The starting design was a nanobody modelled against small ribosomal subunit protein bS6 from Chloroflexota. It lay across the target's strands, with CDR2 at one side of the site and CDR3 reaching a loop at the other. All structures and binding effects reported here were predicted, and none were measured.

Target sequence: MRHYELTYIIASDVDEEAFNKALAQVQQWVEELGGRITETHRWGRRKLAYQIREYTEGHYVTQQLELPPQATKALERNLRLYVPIIRYLLVRADE

Starting design: DVQLVESGGGLVQPGGSLRLSCAASESNFSEEIWAWYRQGPGEQRELVAVITARGNIKYADSVKGRFTISRDNAKNMVYLLMSNLRPEDTAVYYCNRWELPPWGQGTQVTVSS

Here is the predicted structure of the unmutated complex.
Amino acid sequence: MRHYELTYIIASDVDEEAFNKALAQVQQWVEELGGRITETHRWGRRKLAYQIREYTEGHYVTQQLELPPQATKALERNLRLYVPIIRYLLVRADE
Amino acid sequence: DVQLVESGGGLVQPGGSLRLSCAASESNFSEEIWAWYRQGPGEQRELVAVITARGNIKYADSVKGRFTISRDNAKNMVYLLMSNLRPEDTAVYYCNRWELPPWGQGTQVTVSS
């Protein structure tokens, strides 16, 4: 089990229900892969440095998570294919 | 608003080293994710290195082992130490918060014999 820091940007045109569903989906993937989310920080809606698809803004979320290192590729694949998440950054946290 | 001033670029021979600096006027500097990007001639801007608020670091594969990102929260500075430089590292280098505006002027790095 290793610690990771995951930041992702959720499309700006989601409503509150869809936003919460995206958070729940990420939690579900982490748990299915044998991990857990230990902290969540919602940074709110922010302007983007450049347009991503049709979006010029997005909702930023940063989460601390524990995950088996062999599961990181599967998590990244899930994030990459999930339409409401328009960008992600997964960084290993050293302890 | 955030103001970003990149410096430290220049002309260097292959195998050489440069240290880039980024001065940021940001009251929330210590809480931000900082990154270096580069844009080569006729290319799209690409992420080179990132350092999170907790100090966790990720590099692009093309620079891993050669570049080192660091930050100094007391001085609101981000650095990129570039070693063993290659001609393909030639680009304008930008520092920024990860995916957030604005962009600075950048600093030119040219690696040529």

Numbering runs sequentially along each chain rather than by an antibody scheme. In CDR2, binder T52 and N56 hydrogen-bonded to target E5, and binder R54 formed a salt bridge with target E39. In CDR3, binder W98 covered a patch around target T7 and L89, while binder residues 99 to 101 ran alongside target R46 to Y50. Each trial edited the reference, meaning the best design up to that point.

## Trial 1: I33P

Binder I33, in CDR1, rested against target T7. The predicted binding outcome for I33P, compared with the reference, was a loss. The proline found no steady partner, and the contacts of binder T52 and N56 shifted around target V91 and R92. Its rigid ring may have fitted poorly among these particular neighbours.

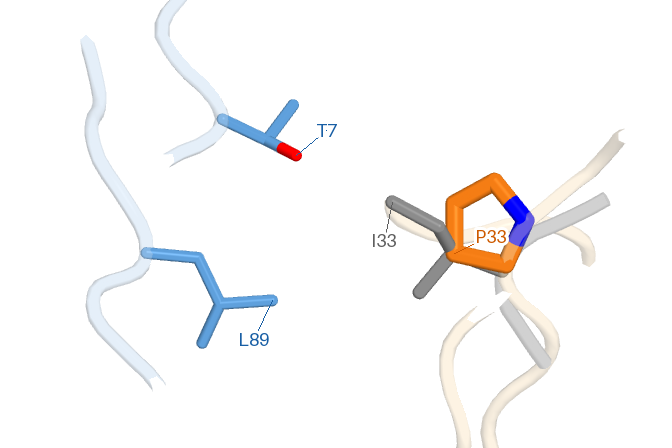
I33P near target T7 and L89, with the old side chain in gray, the new one in orange and target residues in blue. The close-ups each come from a single predicted structure, whose polar contacts are dashed; the discussion ignores those that don't recur across predictions.

## Trial 2: I33T + N56I + W98V

Binder I33 touched target T7, and binder N56 hydrogen-bonded to target E5. The side chain of binder W98 met target T7, I9, Y60, R87, Y88 and L89. For the three edits together, the computed verdict was strongly unfavorable. No reliable bound arrangement emerged. Losing a polar bond and a broad aromatic surface at once could explain this, but the edits could not be separated.

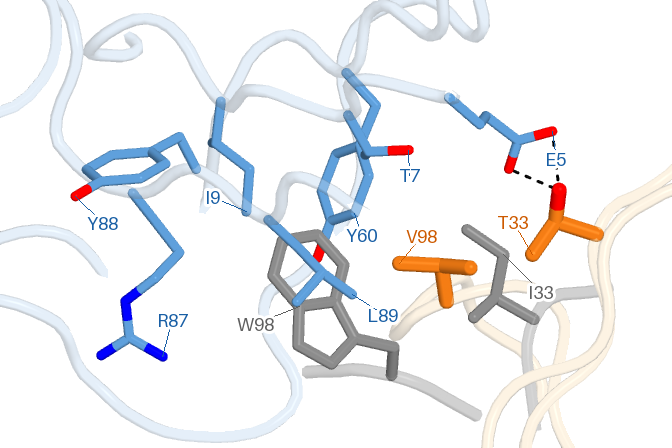
W98V and I33T with target E5, T7, I9, Y60, R87, Y88 and L89.

## Trial 3: A53P + K58Y + P101Y

In CDR2, binder A53 had no steady contact, while binder K58 paired with target E76, hydrogen-bonded to the backbone of target L90 and touched target V91. Binder P101, in CDR3, lay against target K47, L48 and A49. The complex bearing these edits was predicted to be tighter, and this design became the reference.

Binder Y101 made a backbone-to-backbone hydrogen bond with target K47, plausibly because tyrosine has the amide hydrogen that proline lacks. Binder P53 stayed clear of the target, and Y58 only grazed target V91. Binder E32 gained a salt bridge with target R46, although binder R97 also came near that like charge. The new bonds may have outweighed those lost with K58, but no edit could be credited alone.

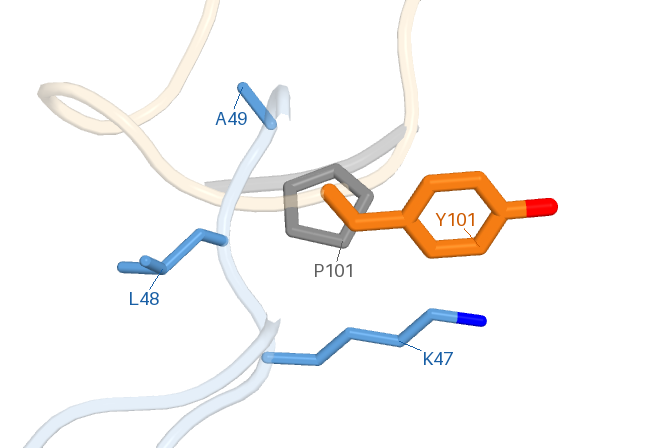
P101Y beside target K47, L48 and A49.

## Trial 4: E99Q

Binder E99, in CDR3, hydrogen-bonded to target A49, Y50 and Y60 and formed a salt bridge with target R87. Computationally, the binder carrying E99Q bound far less favorably than the reference. Glutamine kept the hydrogen bonds and touched target I9, but the salt bridge was gone. The two side chains are nearly the same size, so the missing charge was the likely cause.

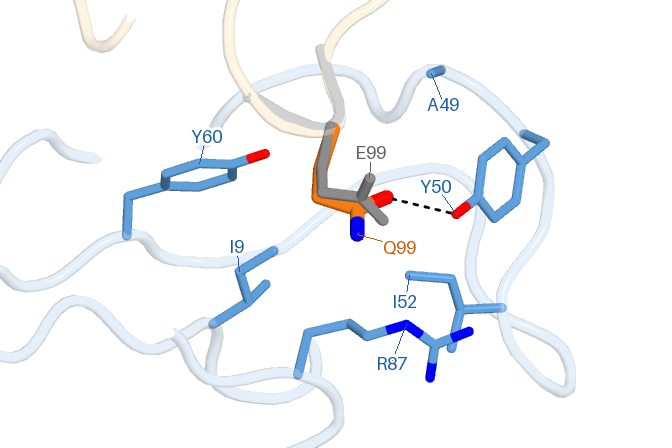
E99Q among target I9, A49, Y50, I52, Y60 and R87.

## Trial 5: E99D + L100S + Y101F

These edits covered adjacent CDR3 positions, where E99 paired with target R87, L100 leaned on target R46 and Y60, and Y101 held target K47. Their predicted effect was to weaken binding greatly. Binder D99 and F101 kept their predecessors' contacts, and S100 hydrogen-bonded to target Y60, but binder W98 lost its hold on that tyrosine. Shorter side chains at 99 and 100 may have unseated the loop.

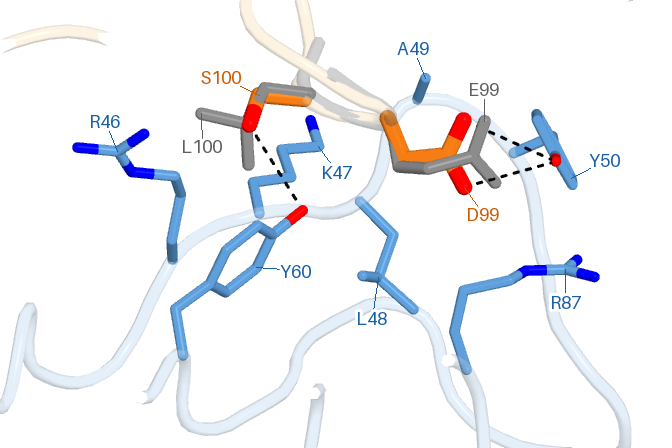
E99D and L100S with target R46 to Y50, Y60 and R87.

## Trial 6: I33P

I33P was applied to the reference from trial 3, in which binder I33 still met target T7. The modelled outcome was a large loss. Binder P33 and L100 both picked up target W43, which suggested a shift in the loops, but the contacts did not explain so steep a drop.

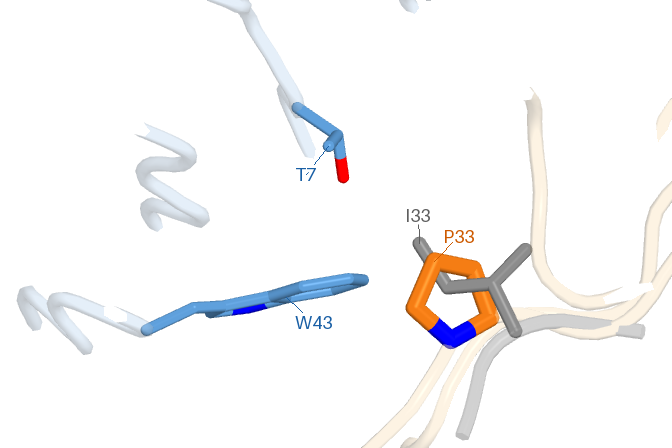
I33P with target T7 and W43.

## Trial 7: E32R + I33T + L100F

In CDR1, binder E32 paired with target R46 and binder I33 touched target T7. Binder L100 sat against target R46 and Y60. The predicted verdict on this combination was heavily unfavorable, and the complex could not be modelled with confidence. An arginine facing target R46 would be repelled, and phenylalanine may have crowded the leucine's space, though neither effect was isolated.

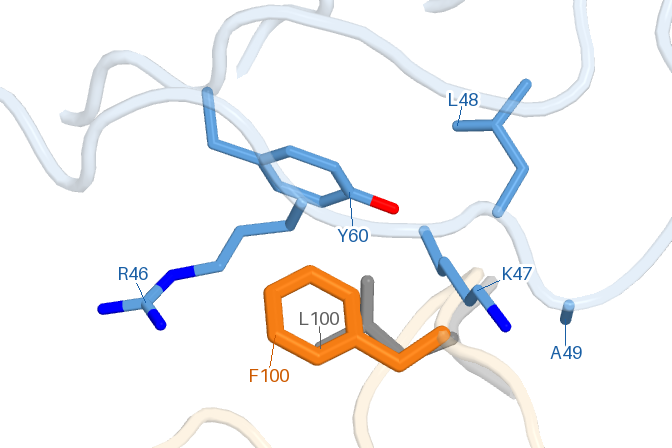
L100F with target R46, K47, L48, A49 and Y60.

## Trial 8: N56H

Binder N56 hydrogen-bonded to target E5 and the backbone of target D94, and it touched target A93. With N56H, the complex was expected to be looser than with the reference. Histidine lay against target E5 and A93 but made neither hydrogen bond. Its ring probably could not place polar atoms where the small amide had.

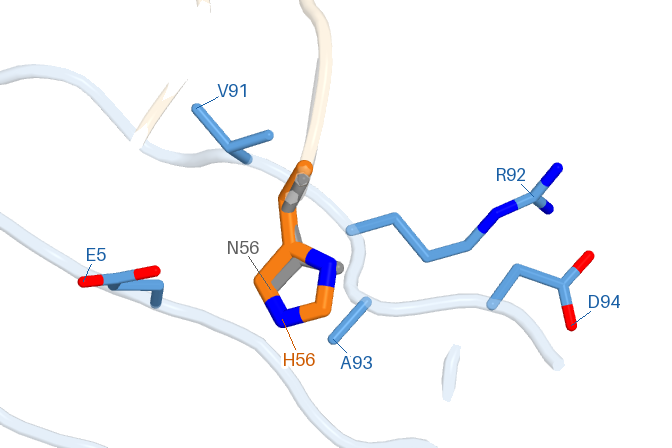
N56H beside target E5, V91, R92, A93 and D94.

## Trial 9: L100N

Binder L100 nestled against target R46 and Y60. In the computation, the binder carrying L100N bound much less favorably than the reference. Asparagine only brushed the surrounding target residues, and binder Y101 lost its backbone bond to target K47. A polar group of similar size apparently could not replace leucine's fit against the arginine's stem and the tyrosine ring.

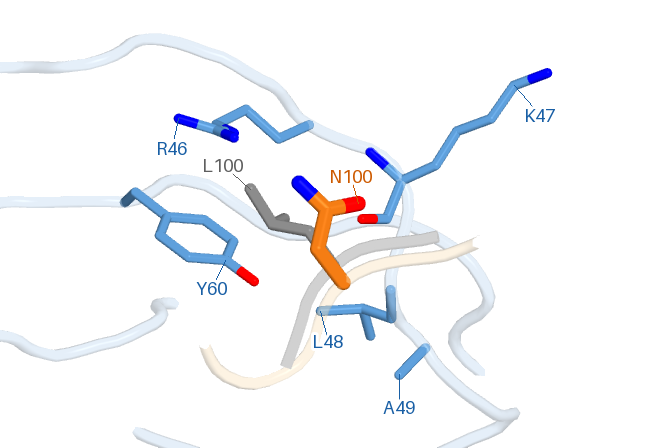
L100N with target R46, K47, L48, A49 and Y60.

## Trial 10: W98Y

Binder W98 spread over target T7, I9, Y60, R87, Y88 and L89, and its backbone hydrogen-bonded to target Y60. W98Y was predicted to strengthen binding, and it was carried into the reference. Tyrosine kept that backbone bond but lay against only target T7 and L89, while binder E99 lost its own bond to target Y60. The contacts did not explain the gain, though the smaller ring may have relieved crowding.

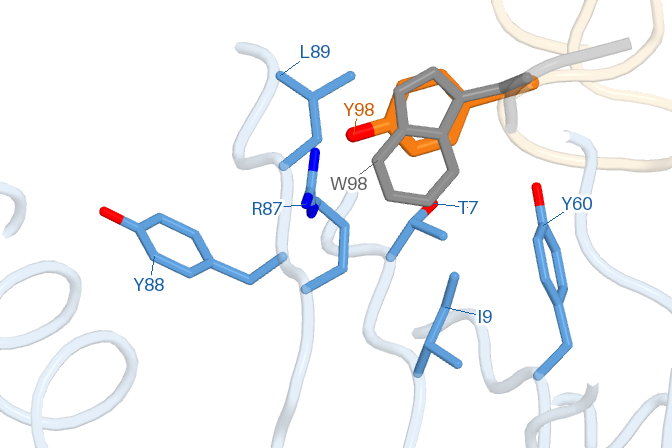
W98Y over target T7, I9, Y60, R87, Y88 and L89.

## Trial 11: E31Y + L100W + Y101L

Binder E31, in CDR1, just reached target W43. Binder L100 met target R46 and Y60, and binder Y101 held target K47. Against the reference, the computed outcome for these edits was a large loss, with no dependable placement of the binder. Tryptophan may have been too bulky at 100, but the other edits could have contributed.

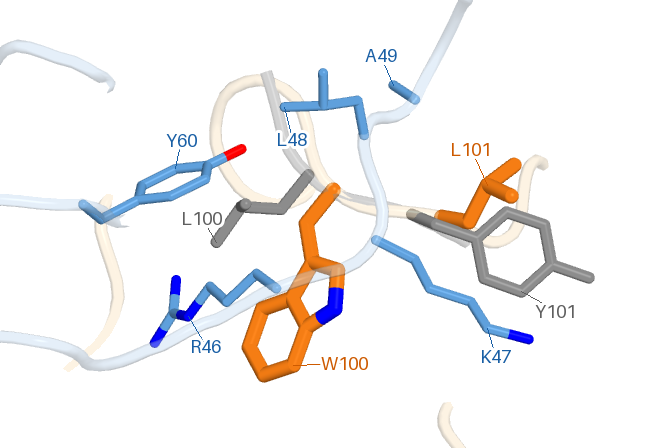
L100W and Y101L with target R46, K47, L48, A49 and Y60.

## Trial 12: I33P

I33P was now applied to the reference carrying Y98, where binder I33 touched target T7. The predicted verdict was favorable, and this design became the reference. Proline settled against target T62, binder N28 and E32 met target W43, and the backbone of binder R54 hydrogen-bonded to target E5. Binder E32 gave up its salt bridge with target R46.

Only W98Y distinguished this background from that of trial 6. Binder positions 33 and 98 both bordered target T7, so the smaller aromatic may have allowed CDR1 to settle differently around the proline.

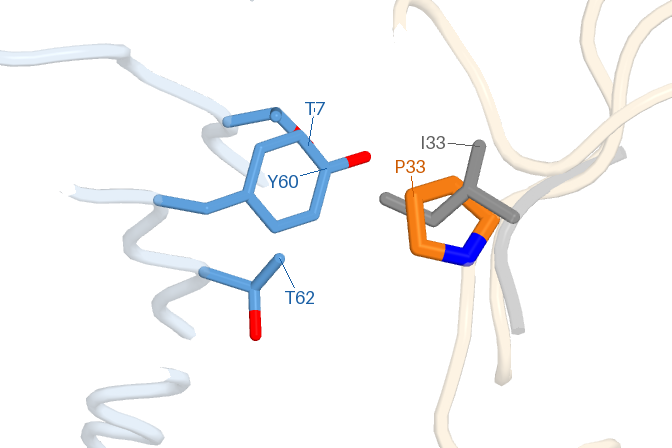
I33P with target T7, Y60 and T62.

## Trial 13: Y101G

Binder Y101 rested on target K47 and shared a backbone hydrogen bond with it. The complex bearing Y101G was predicted to be looser than with the reference. Glycine kept the bond but lost the side-chain contact. That missing surface, perhaps with added loop flexibility, probably accounted for the difference.

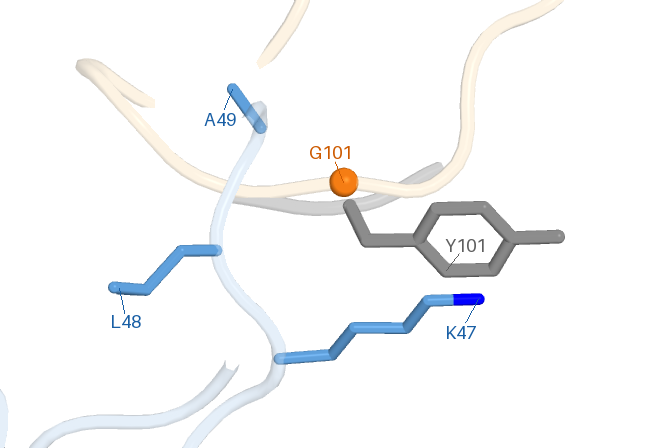
Y101G beside target K47, L48 and A49.

## Trial 14: E31W + R54Q + L100Y

Binder E31 now lay against target H41 and W43. Binder R54 paired with target E39 and contacted target E5 and Q64, while binder L100 met target R46 and Y60. Computationally, this variant bound far worse than the reference, and its position on the target was uncertain. Glutamine could not supply the salt bridge, and the added rings may have been too large, so several causes were plausible.

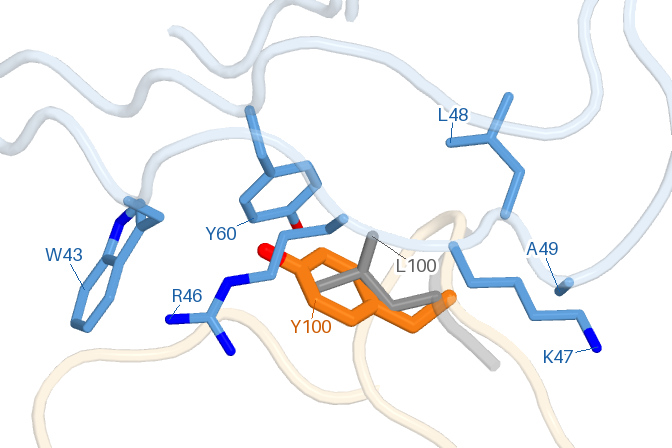
L100Y, with the variant overlaid on the reference pose, near target W43, R46 to A49 and Y60.

## Trial 15: P33H + T52N + I57F

Binder P33 touched target T62. In CDR2, binder T52 hydrogen-bonded to target E5 and met target V91, which binder I57 only skimmed. Together, the edits were predicted to weaken binding sharply. Binder H33 now hydrogen-bonded to target E5, N52 merely touched it, and F57 stayed peripheral. Binder N28 and E32 left target W43, and binder R54 lost its backbone bond to target E5. The new bond apparently did not repay the disturbance to both loops.

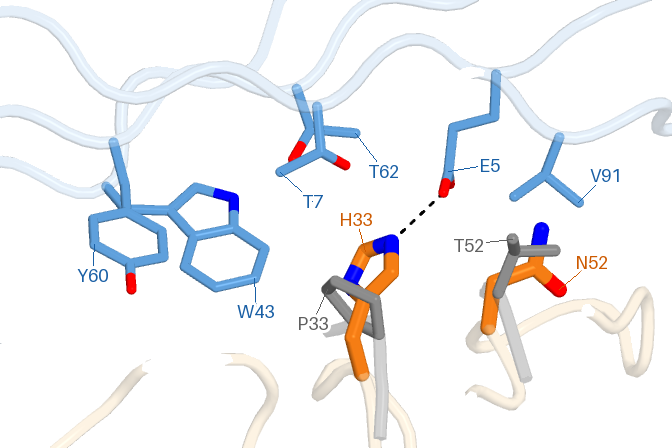
P33H and T52N with target E5, T7, W43, Y60, T62 and V91.

## Trial 16: E31F + E32S + L100V

Binder E31 touched target H41 and W43, binder E32 touched target W43, and binder L100 spanned target R46 and Y60. The modelled binding outcome for this set was a loss. Binder F31 and S32 kept target W43, and V100 kept target Y60, but contact with target H41 and R46 lapsed. Binder P33 also left target T62. Valine was probably too short to span the site, though the CDR1 edits may have shared the cost.

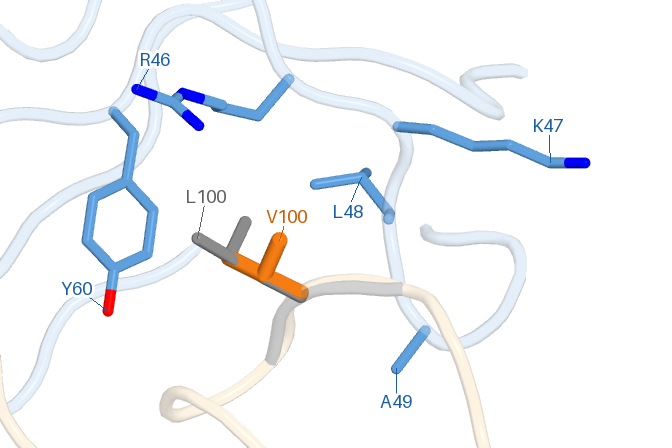
L100V with target R46, K47, L48, A49 and Y60.

## Trial 17: E99D

Binder E99 touched target I9, hydrogen-bonded to target A49 and Y50, and paired with target R87. For E99D alone, the predicted verdict was strongly unfavorable, and no trustworthy model of the complex was obtained. Aspartate keeps the charge but is one carbon shorter. It had reached target R87 in trial 5, so the likely problem was making that reach without straining the loop.

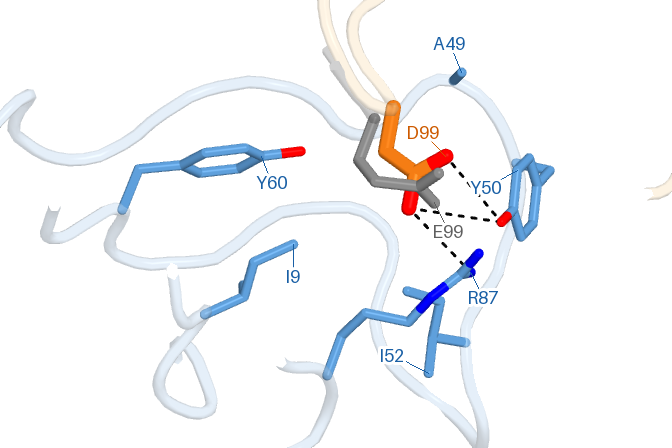
E99D among target I9, A49, Y50, I52, Y60 and R87.

## Trial 18: T52N + R54Y + N56Y

Binder T52, R54 and N56 all hydrogen-bonded to target E5, with R54 doing so through its backbone. Binder R54 also paired with target E39, and N56 bonded to the backbone of target D94. The complex bearing these edits was expected to be far looser, and its geometry remained unresolved. Bulky tyrosines probably disrupted this compact polar network and removed its positive charge, although no edit was isolated.

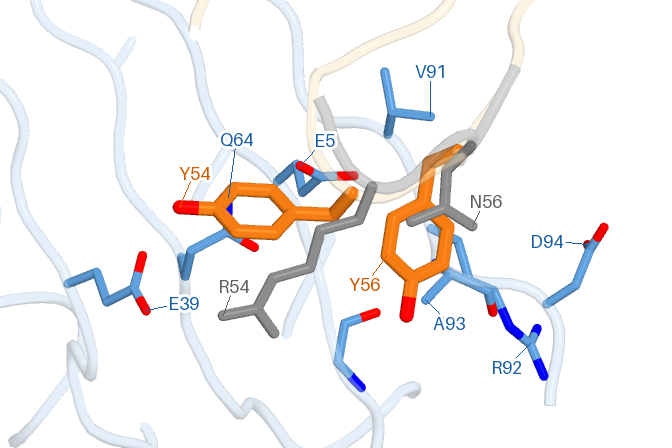
N56Y and R54Y, with the variant overlaid on the reference pose, near target H3, E5, E39, Q64 and V91 to D94.

## The final design

The best design came from trial 12 and carried I33P + A53P + K58Y + W98Y + P101Y. It was predicted to bind far better than the start, with a confidently modelled interface.

Final design: DVQLVESGGGLVQPGGSLRLSCAASESNFSEEPWAWYRQGPGEQRELVAVITPRGNIYYADSVKGRFTISRDNAKNMVYLLMSNLRPEDTAVYYCNRYELYPWGQGTQVTVSS

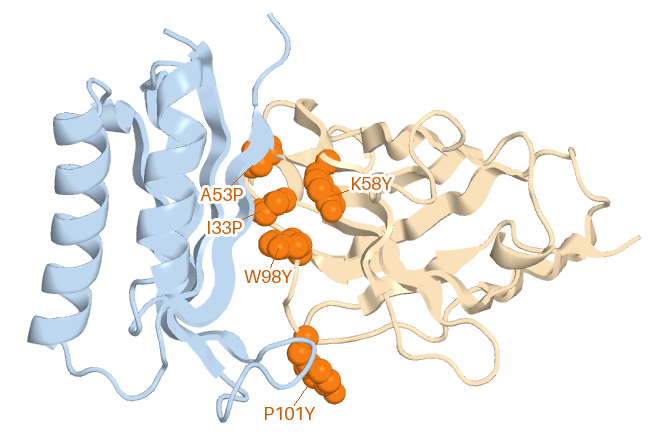
The whole final complex, with the target in pale blue, the binder in pale orange and side chains that differ from the start as orange spheres.

## What the target wants

The predictions favored a closely fitted CDR3. Binder position 98 preferred tyrosine to tryptophan over target T7 and L89. Position 99 needed glutamate, apparently for both its charge and its length, to engage target Y50 and R87. Position 100 favored leucine against target R46 and Y60. Every variant replacing it fared worse, though only asparagine was tested alone. Tyrosine at 101 offered both a backbone bond and side-chain contact to target K47, and framework W103 held target A49 in the starting and final designs.

In CDR2, the models favored compact hydrogen-bonding side chains at binder 52 and 56 around target E5, with arginine at 54 facing target E39. CDR1 did best lying against target H41, W43 and T62, but proline at binder 33 helped only once tyrosine occupied 98.

The predictions argued against neutralizing or shortening binder E99, putting a polar residue at 100, trimming 101 to glycine or placing histidine at 56. On weaker evidence from combined edits, they also disfavored large rings at binder 100 or around target E5, and another positive charge beside target R46.